# Nanobody mutations against a Mucorales NUDIX hydrolase domain-like protein

The target is a NUDIX hydrolase domain-like protein from Mucorales.

Target sequence: EYGLTAREGRANNTVDENGIRQVAGCLPIDPINHRFLLITSTSDKNVWVIPKGGWEQDETVRQAAMRETWEEAGVKGPLTRHIGTFVEKAREGGIRAHHWIYEMEIREVAQRFPEEHKRERRW

Starting nanobody, numbered sequentially: EVQLQASGGGLVQAGGSLRLSCAASRSLSDFANLGWYRQAPGKQRELVASIILGIFKVYPDSVKGRFAISRDNAENTVYLQMNSLKPEDTAVYYCNTVDFSDRPFWGQGTQVTVSS

Co-folded model of the target and the binder:
Amino acid sequence: EYGLTAREGRANNTVDENGIRQVAGCLPIDPINHRFLLITSTSDKNVWVIPKGGWEQDETVRQAAMRETWEEAGVKGPLTRHIGTFVEKAREGGIRAHHWIYEMEIREVAQRFPEEHKRERRW
Amino acid sequence: EVQLQASGGGLVQAGGSLRLSCAASRSLSDFANLGWYRQAPGKQRELVASIILGIFKVYPDSVKGRFAISRDNAENTVYLQMNSLKPEDTAVYYCNTVDFSDRPFWGQGTQVTVSS
Repeated sequence: EYGLTAREGRANNTVDENGIRQVAGCLPIDPINHRFLLITSTSDKNVWVIPKGGWEQDETVRQAAMRETWEEAGVKGPLTRHIGTFVEKAREGGIRAHHWIYEMEIREVAQRFPEEHKRERRW
Repeated sequence: EVQLQASGGGLVQAGGSLRLSCAASRSLSDFANLGWYRQAPGKQRELVASIILGIFKVYPDSVKGRFAISRDNAENTVYLQMNSLKPEDTAVYYCNTVDFSDRPFWGQGTQVTVSS
């Protein structure tokens, strides 16, 4: 059940046993038309990115991936597989975050969604 | 900091082929997205090919089947093979990467001109 208001990022983000921030997101897929759904970057509207954001302590990683995808891309559907967990490196070395990325089979594309004013959808 | 150096552009007749190269100053595994964009005079910059998460290749319909993106992780280089070129493919082509912090990095453009 998803509202039209994005949750604000804050200190409630999940960290692992080494204190590394955890991020969750999806690659949304239209299996009928064989297309991926991407969104524009907030820092550069010409750039296409996947939806993802911080995994909050009150949800599972899969719930976070679905929530962030809803908030940023306005799509819903089941997660079909875990694509991988990817490392975001800090500038000086080390690990800043882990990114848990799932494949989502799109079942619903909403007309309105939380970040519709900050993001454009790209097929 | 990331430096991207694109090369391989030029003048080619319609129906011809070109291969663009983009050398990165860092390991390609540091980036969530690797891609090529283009911008024709008076138009917005548009995506022409991307590799997502090192695995998934994305092409808009205008180039699907004609362009192929690839990479060589040992050389930290991303390629765009452009076949069956049309005059409407004439543009400045830019390579782009996006790290896992969603920061984009852009290379210098390389001009591709397709004559009829």

All structures and binding effects described here are computed predictions, not experimental measurements.

## CDR2 and the neighbouring loops

Round 1 introduces F56Y, N96F and S101G into the starting nanobody, the first template. Binder F56 rests on target L27, F36 and I83, N96 grazes target V47, and S101 hydrogen-bonds to target E88. Upon mutation, the complex is predicted to form about as readily, and the template stays. Y56 adds hydrogen bonds to target R81 and E103, possibly offset by those lost at binder positions 101 and 106.

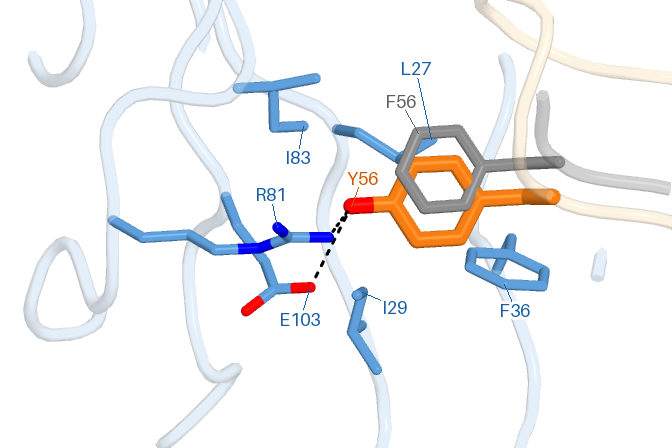
F56Y (old side chain gray, new orange) beside target L27, F36, R81, I83 and E103 (blue). Each close-up shows one of several predicted models, with close polar atoms joined by dashes; the text follows the consensus of the predictions, so the two can differ.

Round 2 combines R26N, L28I, I52F and K57P. Binder R26 and L28 lack stable contacts, I52 just reaches target L27, L38 and I50, and K57 grazes target F36. Owing to these mutations, the modelled complex strengthens, and the variant becomes the template. F52 lies against target L38, W48, V49 and I50, and binder V58 gains target L38 and W48. The larger ring plausibly fills this hydrophobic patch better, although its effect is not isolated.

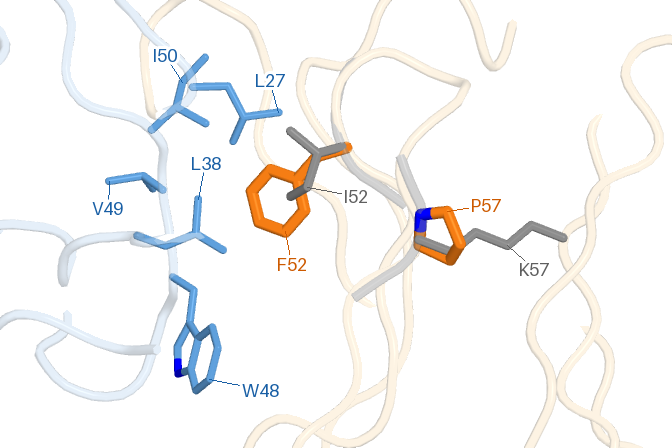
I52F and K57P with target L38, W48, V49 and I50.

Round 3 makes D30Q, N33K, F52Y and F100T. Binder D30 forms a salt bridge with target K89, N33 brushes target W48, and F52 covers the hydrophobic patch. F100 contacts target F86, E88 and H99, and its backbone hydrogen-bonds to target K52. The variant's predicted binding falls far below the template's. No reliable pose emerges, leaving the cause unresolved.

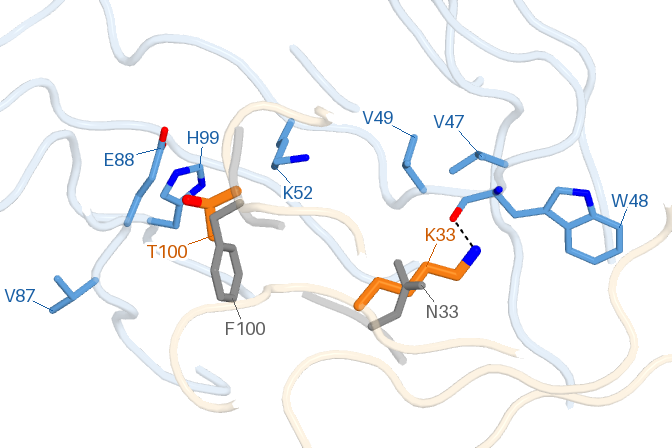
F100T and N33K with target W48, K52, E88 and H99.

Round 4 pairs D30N, at the bridge to target K89, with F100I, facing target F86, E88 and H99. The prediction is greatly reduced binding. N30 loses the bridge, while I100 keeps the same partners. A branched side chain may fit them less well than a flat ring, but the two effects cannot be separated.

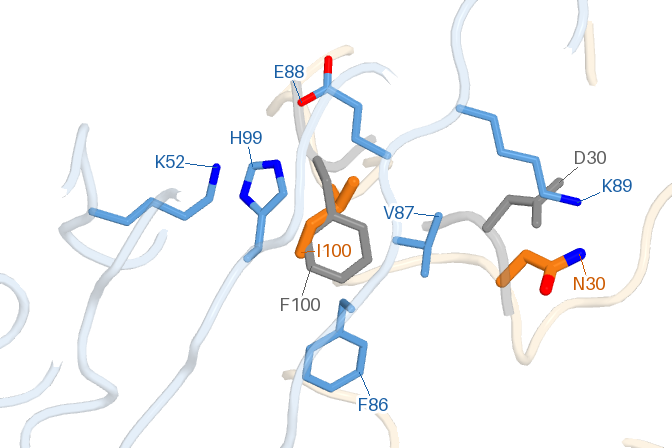
F100I and D30N with target F86, E88, K89 and H99.

Round 5 tests N26R, F56A and P57T. Binder N26 has no lasting contact, F56 covers target L27, F36 and I83, and P57 skims target F36. In short, worse binding is expected. A56 no longer reaches target I83, and binder Y37 loses target V47 and W48. Reduced hydrophobic burial may contribute, although binder I55 picks up target I83.

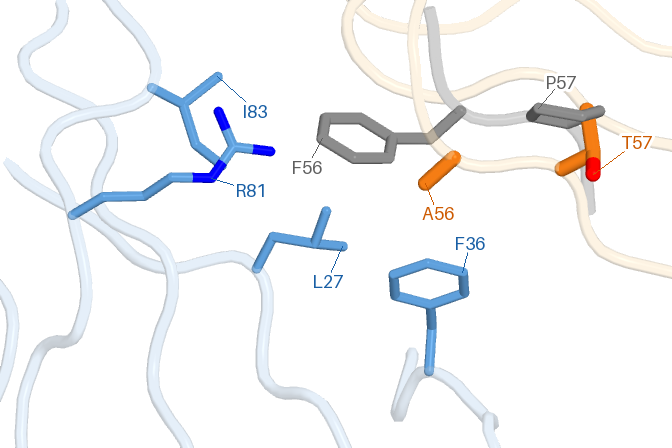
F56A and P57T with target L27, F36 and I83.

## CDR3 with CDR2 and CDR1

Round 6 introduces V58L, S101T and R103Y. Binder V58 touches target F36, L38 and W48, S101 hydrogen-bonds to target E88, and R103 sits near the like charge of target R91. With these mutations, the complex is predicted to form less readily. L58 keeps only target W48, T101 loses the hydrogen bond, and binder Y37 again disengages. Bulkier residues at 58 and 101 may fit poorly.

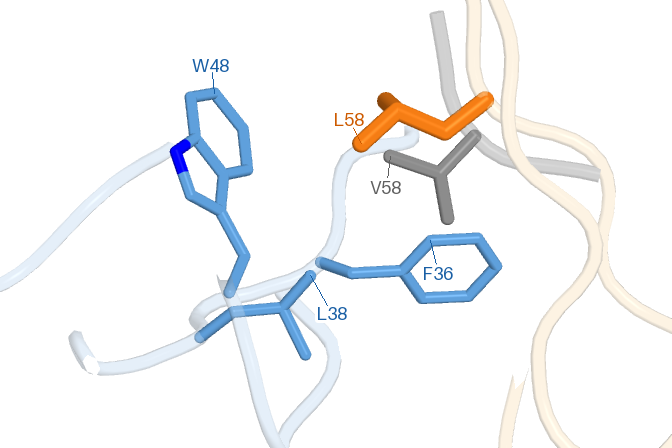
V58L with target F36, L38 and W48.

Round 7 combines F56M, F100I, D102E and R103A. Binder F56 and F100 lie on the patches around target F36 and F86, respectively, D102 forms a salt bridge with target K52, and R103 neighbours target R91. Owing to this set, the modelled complex weakens sharply. Its pose is too uncertain to implicate any one mutation.

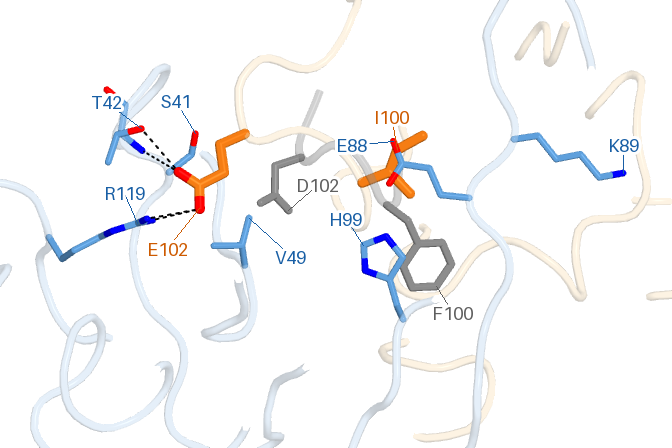
F100I and D102E with target V49, E88 and H99.

Round 8 makes D30G, F31L and A32S in CDR1. Of the old residues, only D30 holds a steady contact, its bridge to target K89. The variant outperforms the template in predicted binding and replaces it. G30 and S32 lightly touch target V87 and I50, respectively. Binder N33 hydrogen-bonds to the backbone of target W48, and D102 gains target V49. The bridge is thus dispensable here, perhaps because the altered loop settles more favourably.

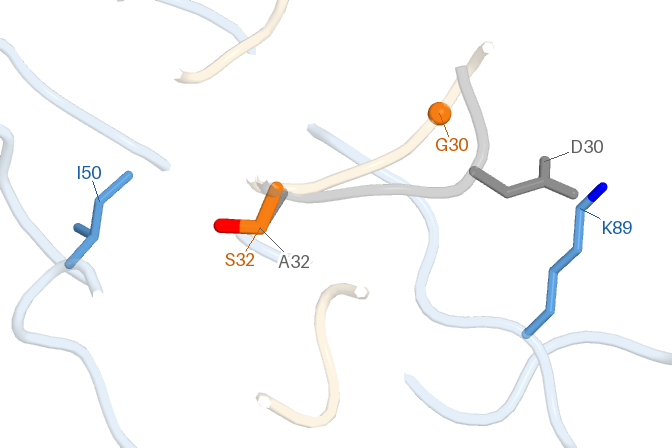
D30G and A32S with target I50 and K89.

Round 9 tests S32N, F56A, D102N and R103E. Binder S32 grazes target I50, F56 covers target L27, F36 and I83, D102 meets target V49 and K52, and R103 lies near target R91. The prediction is essentially unchanged binding, and the template stays. A56 keeps only target F36 and N102 loses the salt bridge. Removing the repulsion from target R91 may compensate.

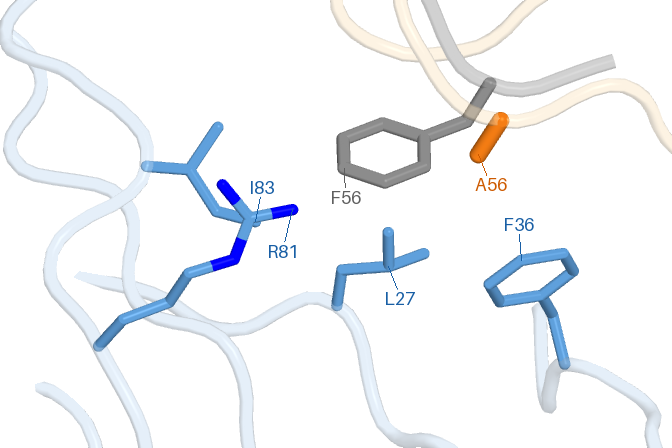
F56A with target L27, F36 and I83.

## Binder positions 53 and 100 on the target strands

Round 10 introduces G30S, L53G, P57R and F100Y. Binder G30 and P57 skim target V87 and F36, respectively. L53 nestles among target I50, I83, F86 and I101, while F100 contacts target F86, E88 and H99. In brief, much worse binding is expected. No dependable pose results, though glycine at 53 would presumably leave a hydrophobic hollow empty.

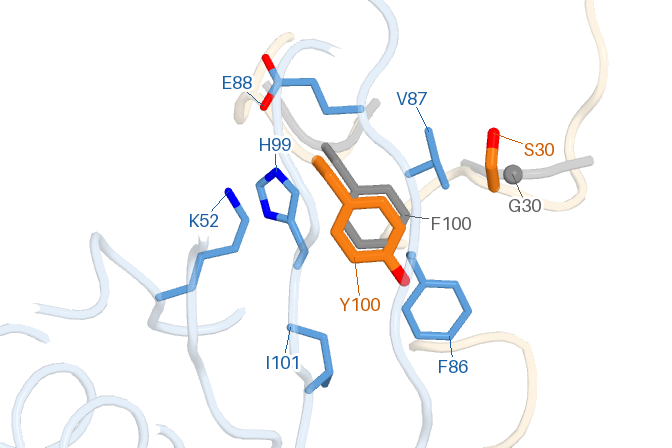
F100Y and G30S with target F86, V87, E88 and H99.

Round 11 combines F56Y, on the patch around target F36, with F100D and D102S, whose old residues both bond to target K52. Upon mutation, the complex is predicted to form far less readily. Both bonds disappear, and D100 loses target F86 and H99 while placing negative charge beside target E88. As F56Y appeared in round 1 without net harm, the CDR3 mutations are the likelier cause.

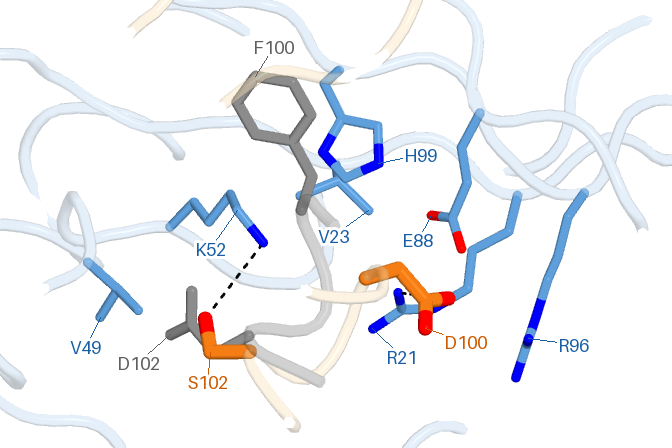
F100D and D102S with target K52, E88 and H99, the old binder overlaid on the new pose.

Round 12 pairs L53F with V98L. Binder L53 sits among target I50, I83, F86 and I101, and V98 brushes target V47 and V49. Owing to the pair, the computed complex weakens greatly. F53 keeps the same neighbours and L98 leans on target V47, but binder N33 and F52 lose their hold on target W48. The added bulk may displace nearby parts of the binder.

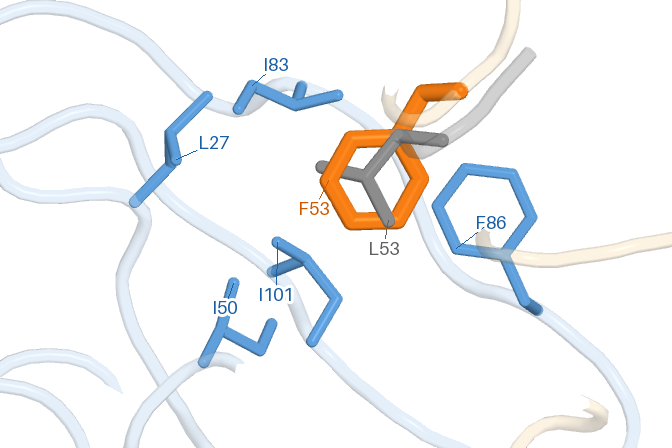
L53F with target I50, I83, F86 and I101.

Round 13 makes L53I, S101P and R103M. Binder L53 occupies that same hollow, S101 hydrogen-bonds to target E88, and R103 neighbours target R91. The variant's predicted binding trails the template's by a wide margin. It cannot be placed with confidence, so a misfit of isoleucine or a proline-distorted CDR3 remains conjecture.

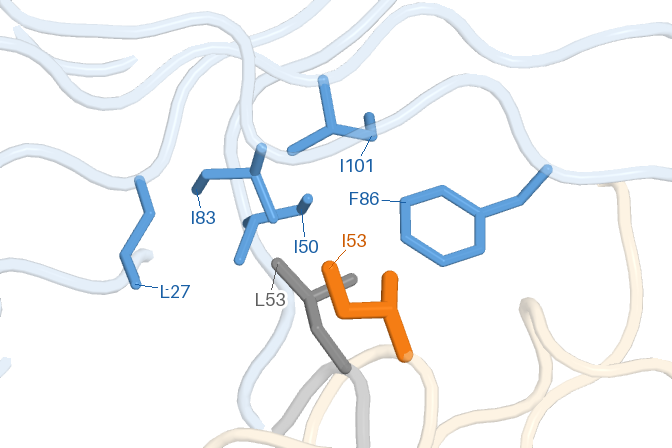
L53I with target I50, I83, F86 and I101.

Round 14 tests F52V, L53Y, V58I and R103D. Binder F52 and V58 share target L38 and W48, L53 fills its hollow, and R103 lies near target R91. The prediction is severely reduced binding. V52 retains only target I50, and I58 only target F36. Y53 hydrogen-bonds to target H99 but loses target I83. Lost hydrophobic contact probably outweighs the new bond and the relieved repulsion.

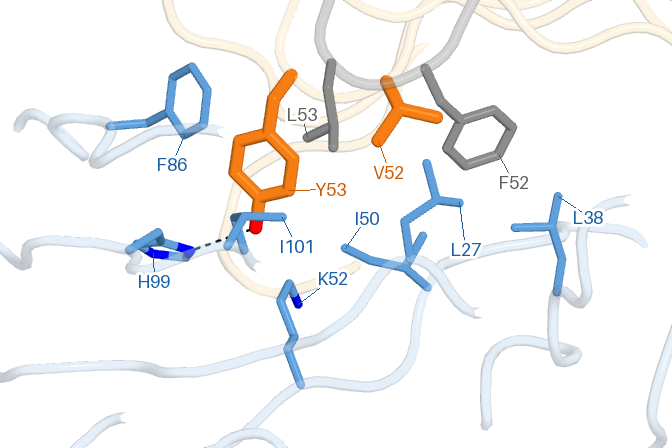
L53Y and F52V with target L38, I50, F86 and H99.

## Polar positions in CDR1 and CDR3

Round 15 introduces S29L and R103E. Binder S29 has no stable contact, and R103 holds its positive charge near target R91. In short, better binding is expected, and the variant becomes the template. Neither new residue makes a lasting contact, and binder S101 loses its hydrogen bond to target E88. Relief of charge repulsion is a plausible reason, though S29L may contribute.

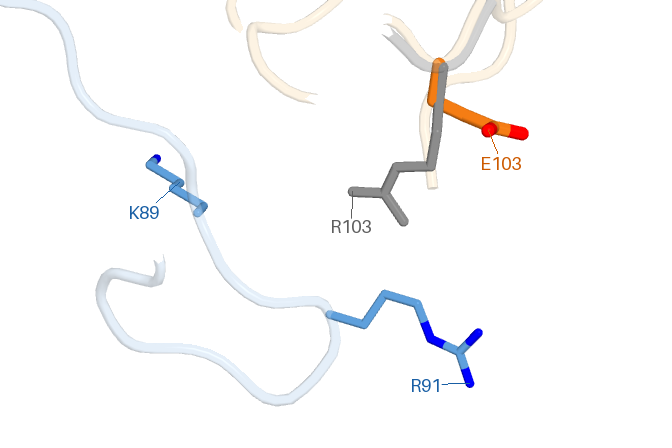
R103E with target K89 and R91.

Round 16 combines S32G, N33G, F56R and D102N. Binder S32 and N33 graze target I50 and W48, respectively, F56 covers target L27, F36 and I83, and D102 bridges to target K52. With these mutations, the complex is predicted to form much less readily. No trustworthy pose is available, but a charged arginine would probably suit that nonpolar patch poorly.

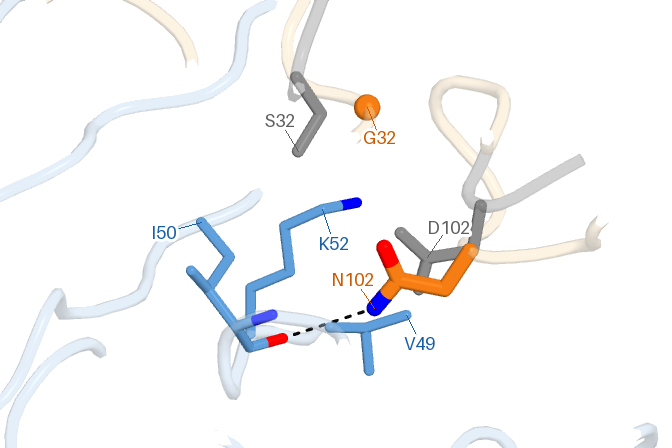
D102N and S32G with target V49, I50 and K52.

Round 17 pairs N33Q, at a light contact with target W48, with D102N, facing target V49 and K52. Owing to the pair, the modelled complex weakens sharply. Q33 hydrogen-bonds to the backbone of target W48, but the salt bridge disappears and binder F52 and L53 shed contacts. Since round 9 includes D102N without net loss, disturbed CDR2 packing may matter alongside the charge.

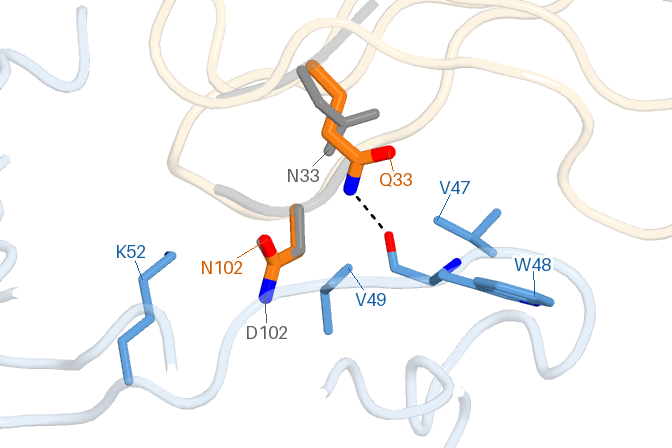
D102N and N33Q with target W48, V49 and K52.

Round 18 makes L53W and F100L. Binder L53 contacts target L27, I50, I83, F86 and I101, and F100 lies on target F86, E88 and H99. The variant greatly underperforms the template in predicted binding. W53 retains only target F86, which L100 loses. Tryptophan is probably too large for the hollow, and leucine may lack the ring's reach.

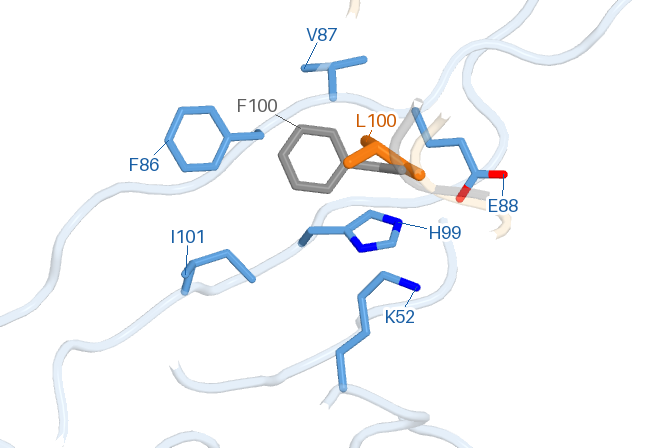
F100L with target F86, E88 and H99.

## The whole interface

The best design is the round 15 variant, carrying R26N, L28I, S29L, D30G, F31L, A32S, I52F, K57P and R103E. Its interface is confidently modelled, and its predicted binding is far better than the starting nanobody's.

Final sequence: EVQLQASGGGLVQAGGSLRLSCAASNSILGLSNLGWYRQAPGKQRELVASIFLGIFPVYPDSVKGRFAISRDNAENTVYLQMNSLKPEDTAVYYCNTVDFSDEPFWGQGTQVTVSS

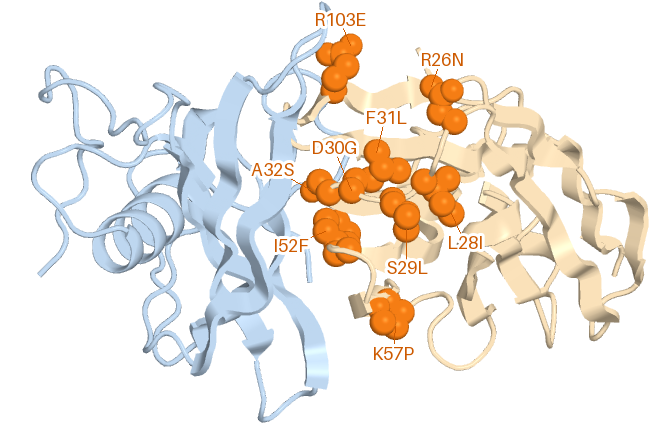
The final complex, with the target pale blue, the binder pale orange and mutated side chains as orange spheres.

The predictions favour a closely fitted hydrophobic CDR2. Binder F52 covers target L38 and W48 to I50, L53 fills the hollow around target I83, F86 and I101, and V58 meets target F36, L38 and W48. F56 covers target L27, F36 and I83, and seems more open to substitution. Framework Y37, L47 and W106, with P104, enclose target V47 and W48.

In CDR3, they favour phenylalanine at 100, aspartate at 102 opposite target K52, and glutamate over arginine at 103. The CDR1 salt bridge to target K89 appears optional. They disfavour variants that resize or reshape L53, replace F100, shrink F52, enlarge V58 or put charge at 56, although each of these mutations was tested only in combination with others.